A binder at this site has to satisfy charged and greasy side chains at once: arginines and glutamates mingle with leucines and valines on a largely helical surface. The target is an AlpA family phage regulatory protein from Pseudomonadota, and the binder is an antibody Fv. All structures here are modelled, and all binding effects are predicted from them, not measured.

Target: MTEHELRAQLLERYGPVLGGGELRKVLGFSTAGAFRQATLRGTVPVPTFTVPNRRGRFALTQEVARWLYERRRTAIVPA

Starting binder: VH: QVQLQQSGAELVRPGTSVKVSCKASGYISPVDFIEWIKQRPGQGLEWIGVINMPLSLTNYNEKFRVKATLTADKSSSTAYMQLSSLTSDDSAVYFCARTEFQYWGQGTLVTVSA VL: DIVMTQAAPSVPVTPGESVSISCRSSKSLLDSYGDNDLFWFLQRPGQSPQVLIYRATNRLSGVPDRFSGSGSGTAFTLRISRVEAEDVGVYYCMQTLETPFTFGSGTRLEIK

Here is the predicted structure of the unmutated complex.
Amino acid sequence: MTEHELRAQLLERYGPVLGGGELRKVLGFSTAGAFRQATLRGTVPVPTFTVPNRRGRFALTQEVARWLYERRRTAIVPA
Amino acid sequence: QVQLQQSGAELVRPGTSVKVSCKASGYISPVDFIEWIKQRPGQGLEWIGVINMPLSLTNYNEKFRVKATLTADKSSSTAYMQLSSLTSDDSAVYFCARTEFQYWGQGTLVTVSA
Amino acid sequence: DIVMTQAAPSVPVTPGESVSISCRSSKSLLDSYGDNDLFWFLQRPGQSPQVLIYRATNRLSGVPDRFSGSGSGTAFTLRISRVEAEDVGVYYCMQTLETPFTFGSGTRLEIK
């Protein structure tokens, strides 16, 4: 799957903004606690932001798609 | 250690369907893509398509878009490929591969016999 | 679709000698990261394919250093120095720049 195709499919499924449990799951955090700790430490692997009158943190779907594709590219080296 | 285990050989009749499984061992990450590859006897290799295991995102070679359906069950860490409306041209070994083609299943022979 | 051409269907070699296998693509395989999206595989008789080289020039961990990849753009070469009996099989190139991913027709390495 190319980066363009991955981005298009994520945009179709989630729209331009990902948040909450969906963002956590797509980024691979197994628990809400793990995601909260990463947020507090600034170790979430994509830029996140808050939205007025909405709980939790959000990310642009295109940033998530880029991160997933880059992680896929770097996975080939570990043996 | 085996990373991908495929289901056994299939002998099937024309016009039927078959479902091949590919069980992944170990951790399923957000970047876990399972590729499917066809090899006809004495022939080269053809890429069928790909599925992302955690999210079930798919992309198909257009040649196989009607023939093949890719699915995944993340609770069992198993990817599936269903081949429909089987003909003799579908007789081949089918491979699954993981982690940018680094790990391959052992292959599943499908024989379509009248 | 990107066409991958391996002009030689087979290459004979004497054990201990070196051999080169060529692969050409109908389009440059250079991606936006500056890498050439080309794999080299070996398929030994009765086995699944295995990766030797990724991104045209990088050896996968565990692959002997007598295997090396070179080339860029549309022309690529796999070199095998000091060929051993275990190197017998079919060598495929494959591009992953664009879907559908496409393979060359293969080059069979044969011991004389």

Numbering runs sequentially along each chain, not by an antibody scheme. Binder residues are marked VH or VL; unmarked residues belong to the target. Each variant is made from the running best, initially the starting binder.

Problem: Tag the VH P54H variant as better, worse or a tie.

Solution: Better, by prediction. VH Pro54, in CDR-H2, has no lasting contact with the target, whereas histidine hydrogen-bonds to the Lys25 backbone. A donor that proline lacks plausibly explains the gain, although VL Arg59 and VL Ser61 also gain backbone hydrogen bonds with Ala79 and Val77. The mutation is carried forward.

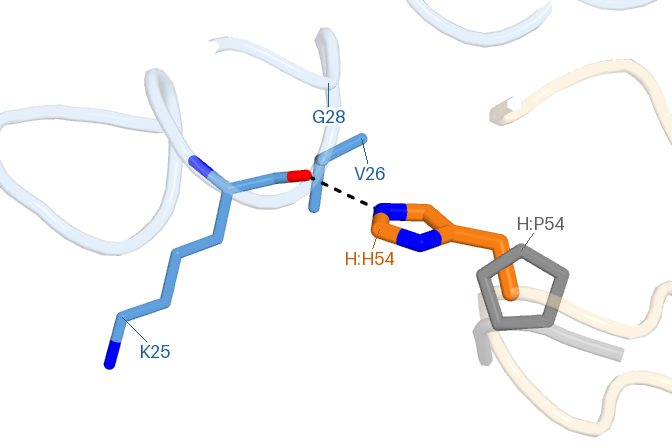
VH P54H, with the old side chain gray, the new one orange, and target Lys25, Val26 and Gly28 blue. The close-ups each come from a single predicted structure, whose polar contacts are dashed; the discussion ignores those that don't recur across predictions.

Problem: Following VH Y27F and VH L57V, how does binding compare with the running best?

Solution: It is predicted to be far worse. VH Tyr27 only grazes Gly28, while VH Leu57 rests against Leu10. A shorter valine may not reach that leucine, but the variant cannot be placed reliably, so the cause stays open.

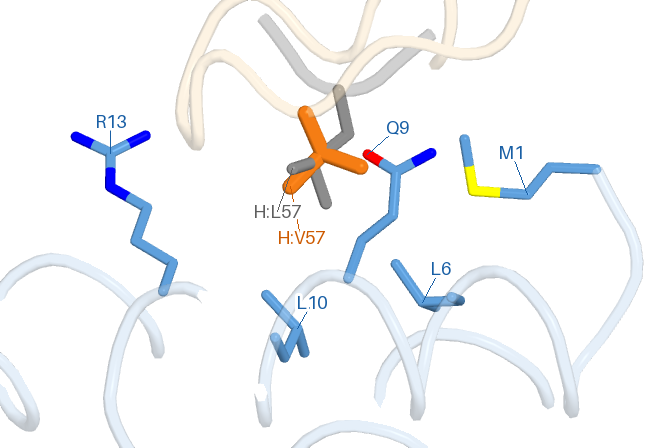
VH L57V with target Gln9, Leu10 and Arg13.

Problem: Which binds more tightly, the running best or the variant with VH V31I and VH E100D?

Solution: Neither; the predictions look equivalent, so the running best stands. VH Val31 touches Leu68 and Arg71, isoleucine only Arg71. In CDR-H3, VH Asp100 keeps glutamate's salt bridge to Arg72 and contact with Ile76, suggesting that a shorter acid can serve.

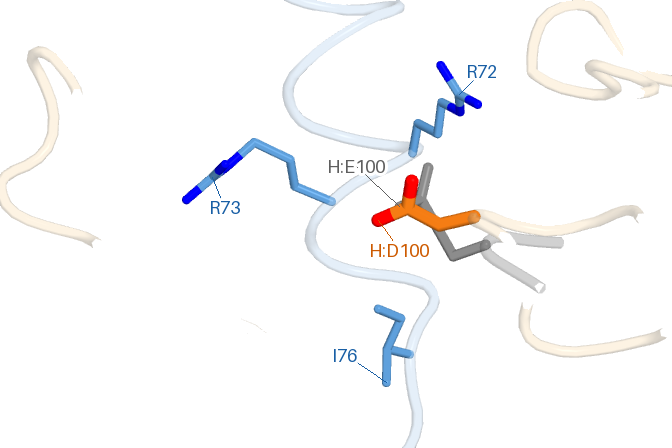
VH E100D with target Arg72, Arg73 and Ile76.

Problem: What would you expect from VH F33Y?

Solution: Expect far weaker binding. VH Phe33, in CDR-H1, nestles against Met1, Leu6 and Arg72. An added hydroxyl may be hard to accommodate there, though the variant yields no trustworthy complex to check.

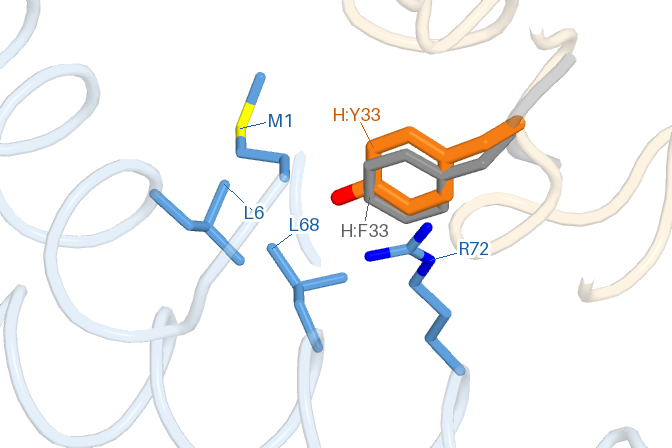
VH F33Y with target Met1, Leu6, Leu68 and Arg72.

Problem: True or false: VH T99M would boost affinity.

Solution: False; predicted affinity stays about level, and threonine is retained. VH Thr99 sits against Ala75, whereas methionine merely brushes Ala75 and Ile76. The extra length apparently finds nothing to fill.

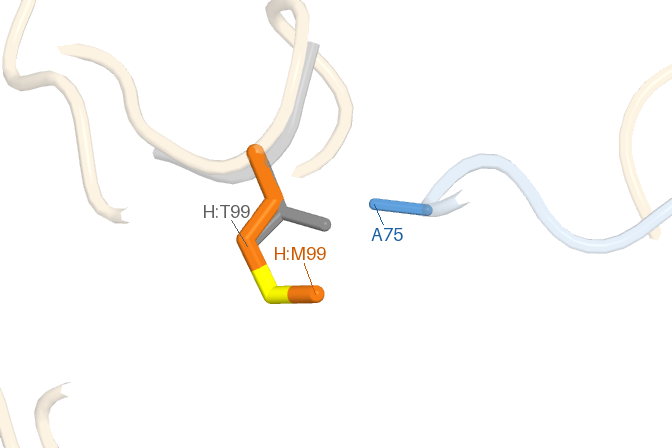
VH T99M with target Ala75.

Problem: Tag the variant with VH F33V and VL R55S: better, worse or tie?

Solution: Far worse, as computed. The mutations remove the ring lying against Met1, Leu6 and Arg72, and an arginine that hydrogen-bonds to the Arg73 backbone despite their like charges. With no dependable model of the new complex, either loss could be responsible.

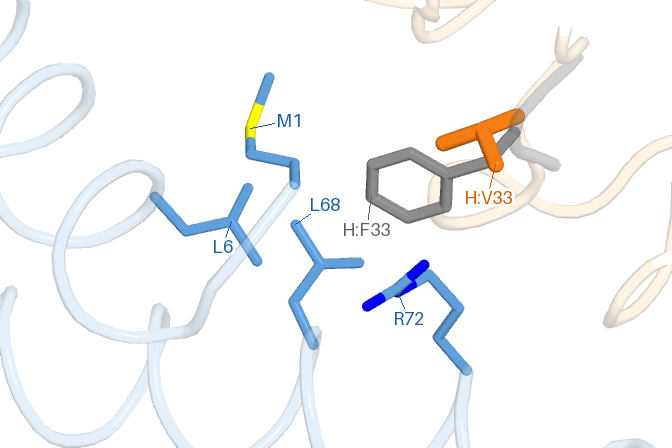
VH F33V, laid onto the earlier design's pose, with target Met1, Leu6 and Arg72.

Problem: Following VH Q102K and VL F101Y, how does the binder compare with the running best?

Solution: It is predicted to bind better. VL Phe101, in CDR-L3, only skims Met1 and Arg72; tyrosine hydrogen-bonds to both the Met1 backbone and Arg72. VH Lys102 keeps glutamine's contact with Ile76 but loses its hydrogen bond to the Ala75 backbone. The new hydroxyl is an attractive explanation, but neither mutation is tested alone. Both are carried forward.

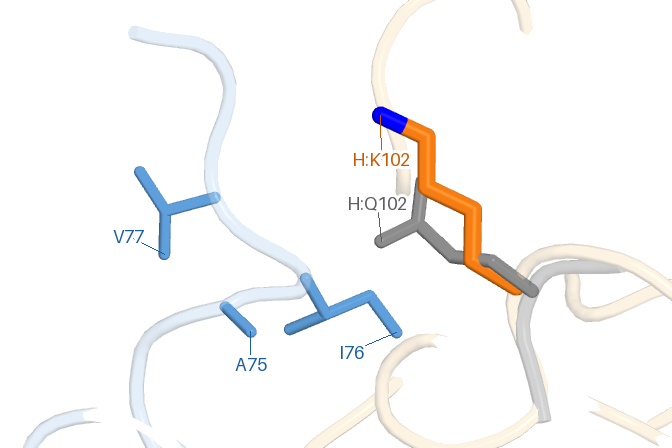
VH Q102K with target Ala75, Ile76 and Val77.

Problem: Which binds more tightly, the variant with VH F33S and VL R55D or the running best?

Solution: The running best, by a wide predicted margin. VL Asp55 trades a backbone hydrogen bond and a like-charge encounter with Arg73 for a salt bridge, but VH Ser33 loses the ring's contact with Arg72. The binder shifts, and the salt bridge from VH Glu35 to Arg72 disappears. One favorable charge pair apparently cannot offset the disruption.

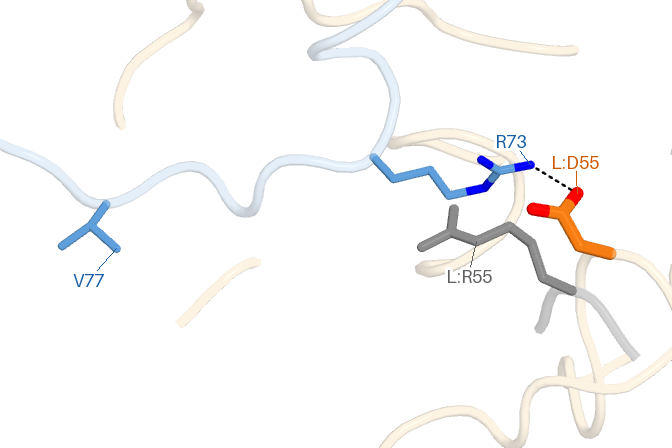
VL R55D with target Arg73 and Val77.

Problem: What would you expect from VH T99S together with VL Y54L?

Solution: Expect weaker binding. The framework residue VL Tyr54 lies against Ile76 and Val77, and leucine holds neither. VH Ser99 only grazes Ala75, where threonine sits snugly, and VH Glu100 loses its Arg72 salt bridge. The smaller side chains seem to loosen the hold on the target's C-terminal stretch.

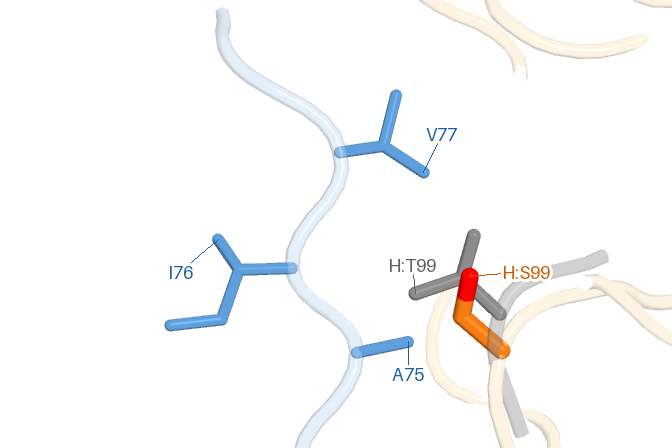
VH T99S with target Ala75, Ile76 and Val77.

Problem: True or false: VH P30I with VH K102E would raise affinity.

Solution: False; predicted affinity falls. VH Ile30 keeps proline's contacts with Leu27, Gly28 and Trp67 and adds Leu68, which VH Val31 gives up. VH Glu102 touches Ile76 as lysine does. The charge reversal may matter, but the contacts do not explain the drop.

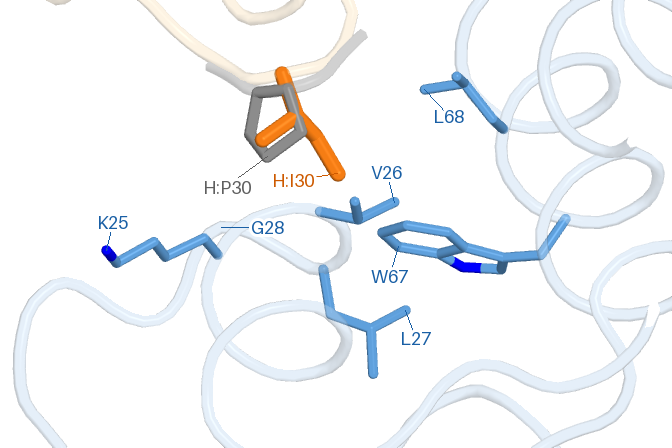
VH P30I with target Leu27, Gly28, Trp67 and Leu68.

Problem: Tag VH F33Y, now made on the current running best: better, worse or tie?

Solution: Worse, by prediction. Tyrosine leans on Arg72 just as phenylalanine does; elsewhere, VH Pro30 loses Trp67 and VH Asn59 gains a hydrogen bond to Glu5. These shifts explain little, but the hydroxyl finds no hydrogen-bond partner on the target and may be costly to bury.

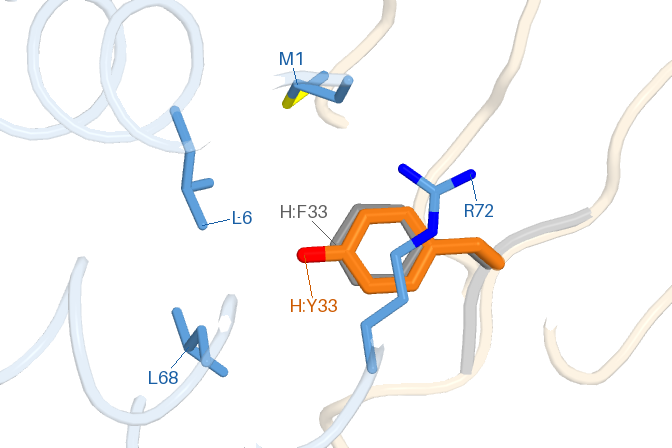
VH F33Y with target Met1, Leu6, Leu68 and Arg72.

Problem: Following VH P30I and VH N52F, how does binding compare with the running best?

Solution: It is predicted to be far better. VH Asn52 makes no consistent contact, whereas phenylalanine reaches Leu6 and Leu68, natural partners for a nonpolar ring. VH Ile30 only brushes Leu27 and Gly28, a lighter touch than proline's. VH Phe33 also regains Met1, and VH His54 adds a hydrogen bond to the Val26 backbone. Covering the leucines plausibly helps, though no variant isolates VH N52F. Both mutations are carried forward.

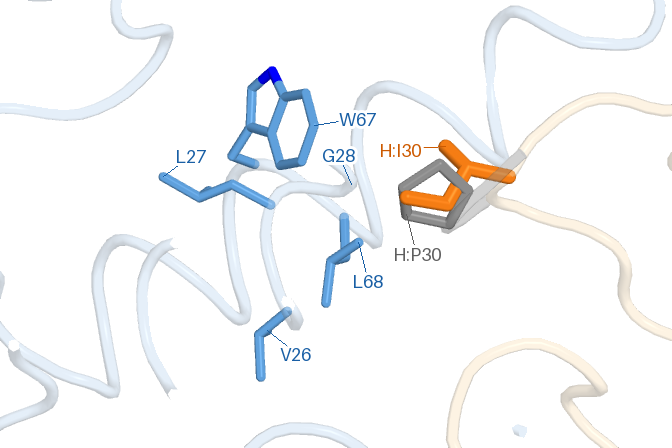
VH P30I with target Leu27, Gly28, Trp67 and Leu68.

Problem: Which binds more tightly, the VL Y54T variant or the running best?

Solution: The running best, and the computed gap is large. Threonine loses tyrosine's contacts with Ile76 and Val77, and VH Glu100, VH Lys102 and VL Leu60 all let go of Ile76. As with leucine earlier, a smaller side chain seems unable to replace the broad aromatic face.

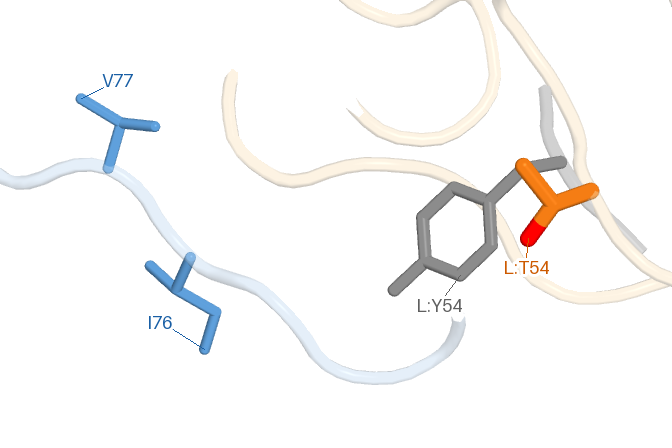
VL Y54T with target Ile76 and Val77.

Problem: What would you expect from VH L55Y together with VL T99R?

Solution: Expect much weaker binding. VH Leu55 touches Val26 and makes a backbone hydrogen bond to Arg13, while VL Thr99 hydrogen-bonds to Glu5. Arginine looks like a natural partner for that glutamate, but both replacements are bulkier and may crowd the interface. The variant's placement is too uncertain to tell.

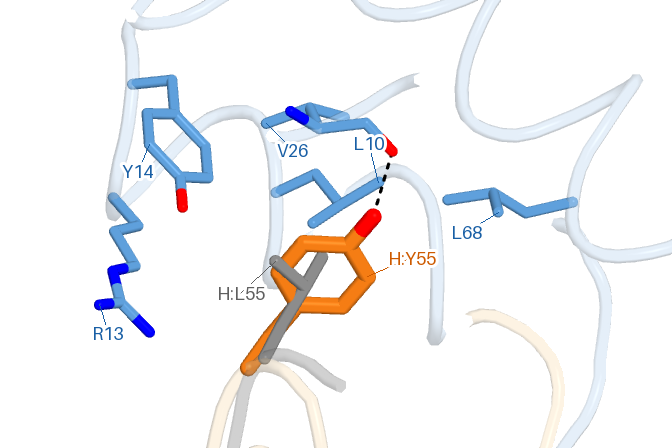
VH L55Y with target Arg13, Tyr14 and Val26.

Problem: True or false: VH F33L with VH S56A would boost affinity.

Solution: False; predicted affinity goes down. VH position 56 just skims Arg13 as either serine or alanine. VH Leu33 keeps the Arg72 contact but loses Met1, and both VH Glu35 and VL Tyr101 lose their polar links to Arg72. The flat ring may help position that arginine for its partners.

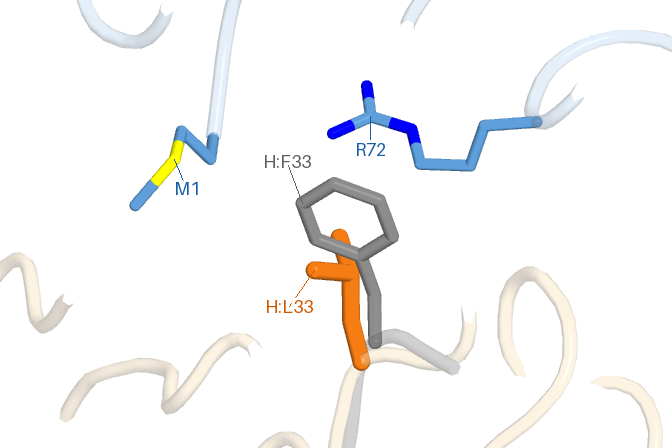
VH F33L with target Met1 and Arg72.

Problem: Tag the VH F33G variant: better, worse or tie?

Solution: Far worse, by prediction. Glycine loses Met1 and scarcely reaches Arg72. VH Phe52 abandons Leu6 and Leu68 for Met1 and Arg72, as though moving into the vacancy, so removing one ring appears to disturb another.

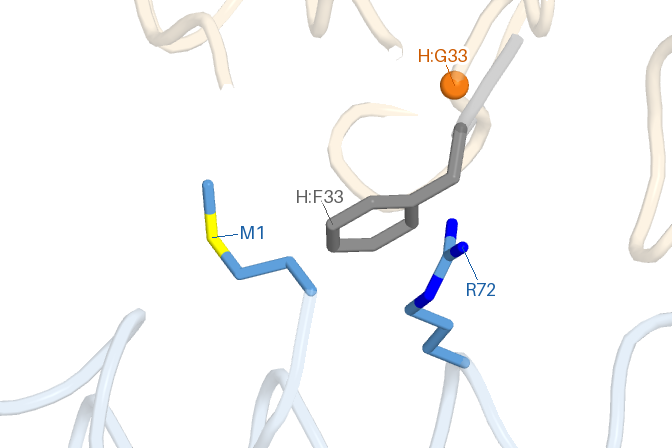
VH F33G with target Met1 and Arg72.

The best design overall carries VH P30I, VH N52F, VH P54H, VH Q102K and VL F101Y. Its interface is modelled with confidence, and it is predicted to bind far better than the starting binder.

Final binder: VH: QVQLQQSGAELVRPGTSVKVSCKASGYISIVDFIEWIKQRPGQGLEWIGVIFMHLSLTNYNEKFRVKATLTADKSSSTAYMQLSSLTSDDSAVYFCARTEFKYWGQGTLVTVSA VL: DIVMTQAAPSVPVTPGESVSISCRSSKSLLDSYGDNDLFWFLQRPGQSPQVLIYRATNRLSGVPDRFSGSGSGTAFTLRISRVEAEDVGVYYCMQTLETPYTFGSGTRLEIK

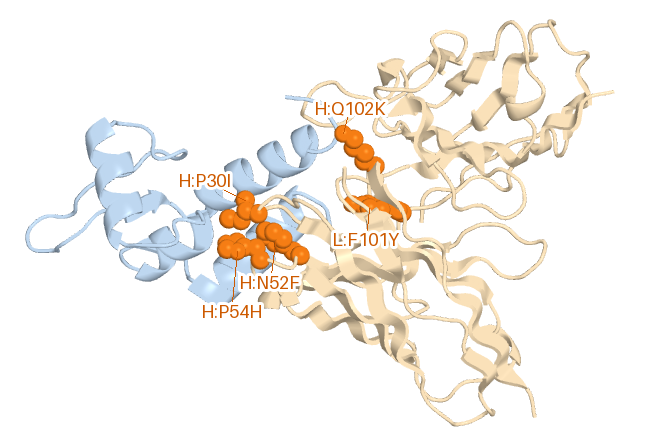
The final complex, with the target pale blue, the binder pale orange, and side chains that differ from the start as orange spheres.

The predictions favor a binder that surrounds Arg72 with phenylalanine at VH 33, acids at VH 35 and VH 100, and a tyrosine hydroxyl at VL 101, while VL Asp35 pairs with Arg73. They favor aromatic cover for the nonpolar patches: VH Phe52 over Leu6 and Leu68, and VL Tyr54 against Ile76 and Val77. They also favor histidine at VH 54, bonding to the backbone of Lys25 and Val26. The support for VH Phe52 and VL Tyr101 comes only from paired mutations.

The predictions argue against replacing VH Phe33, even with tyrosine, or shrinking VL Tyr54. More tentatively, they discourage adding bulk at VH 55 and VL 99 together, or counting on a new salt bridge to make up for lost aromatic packing.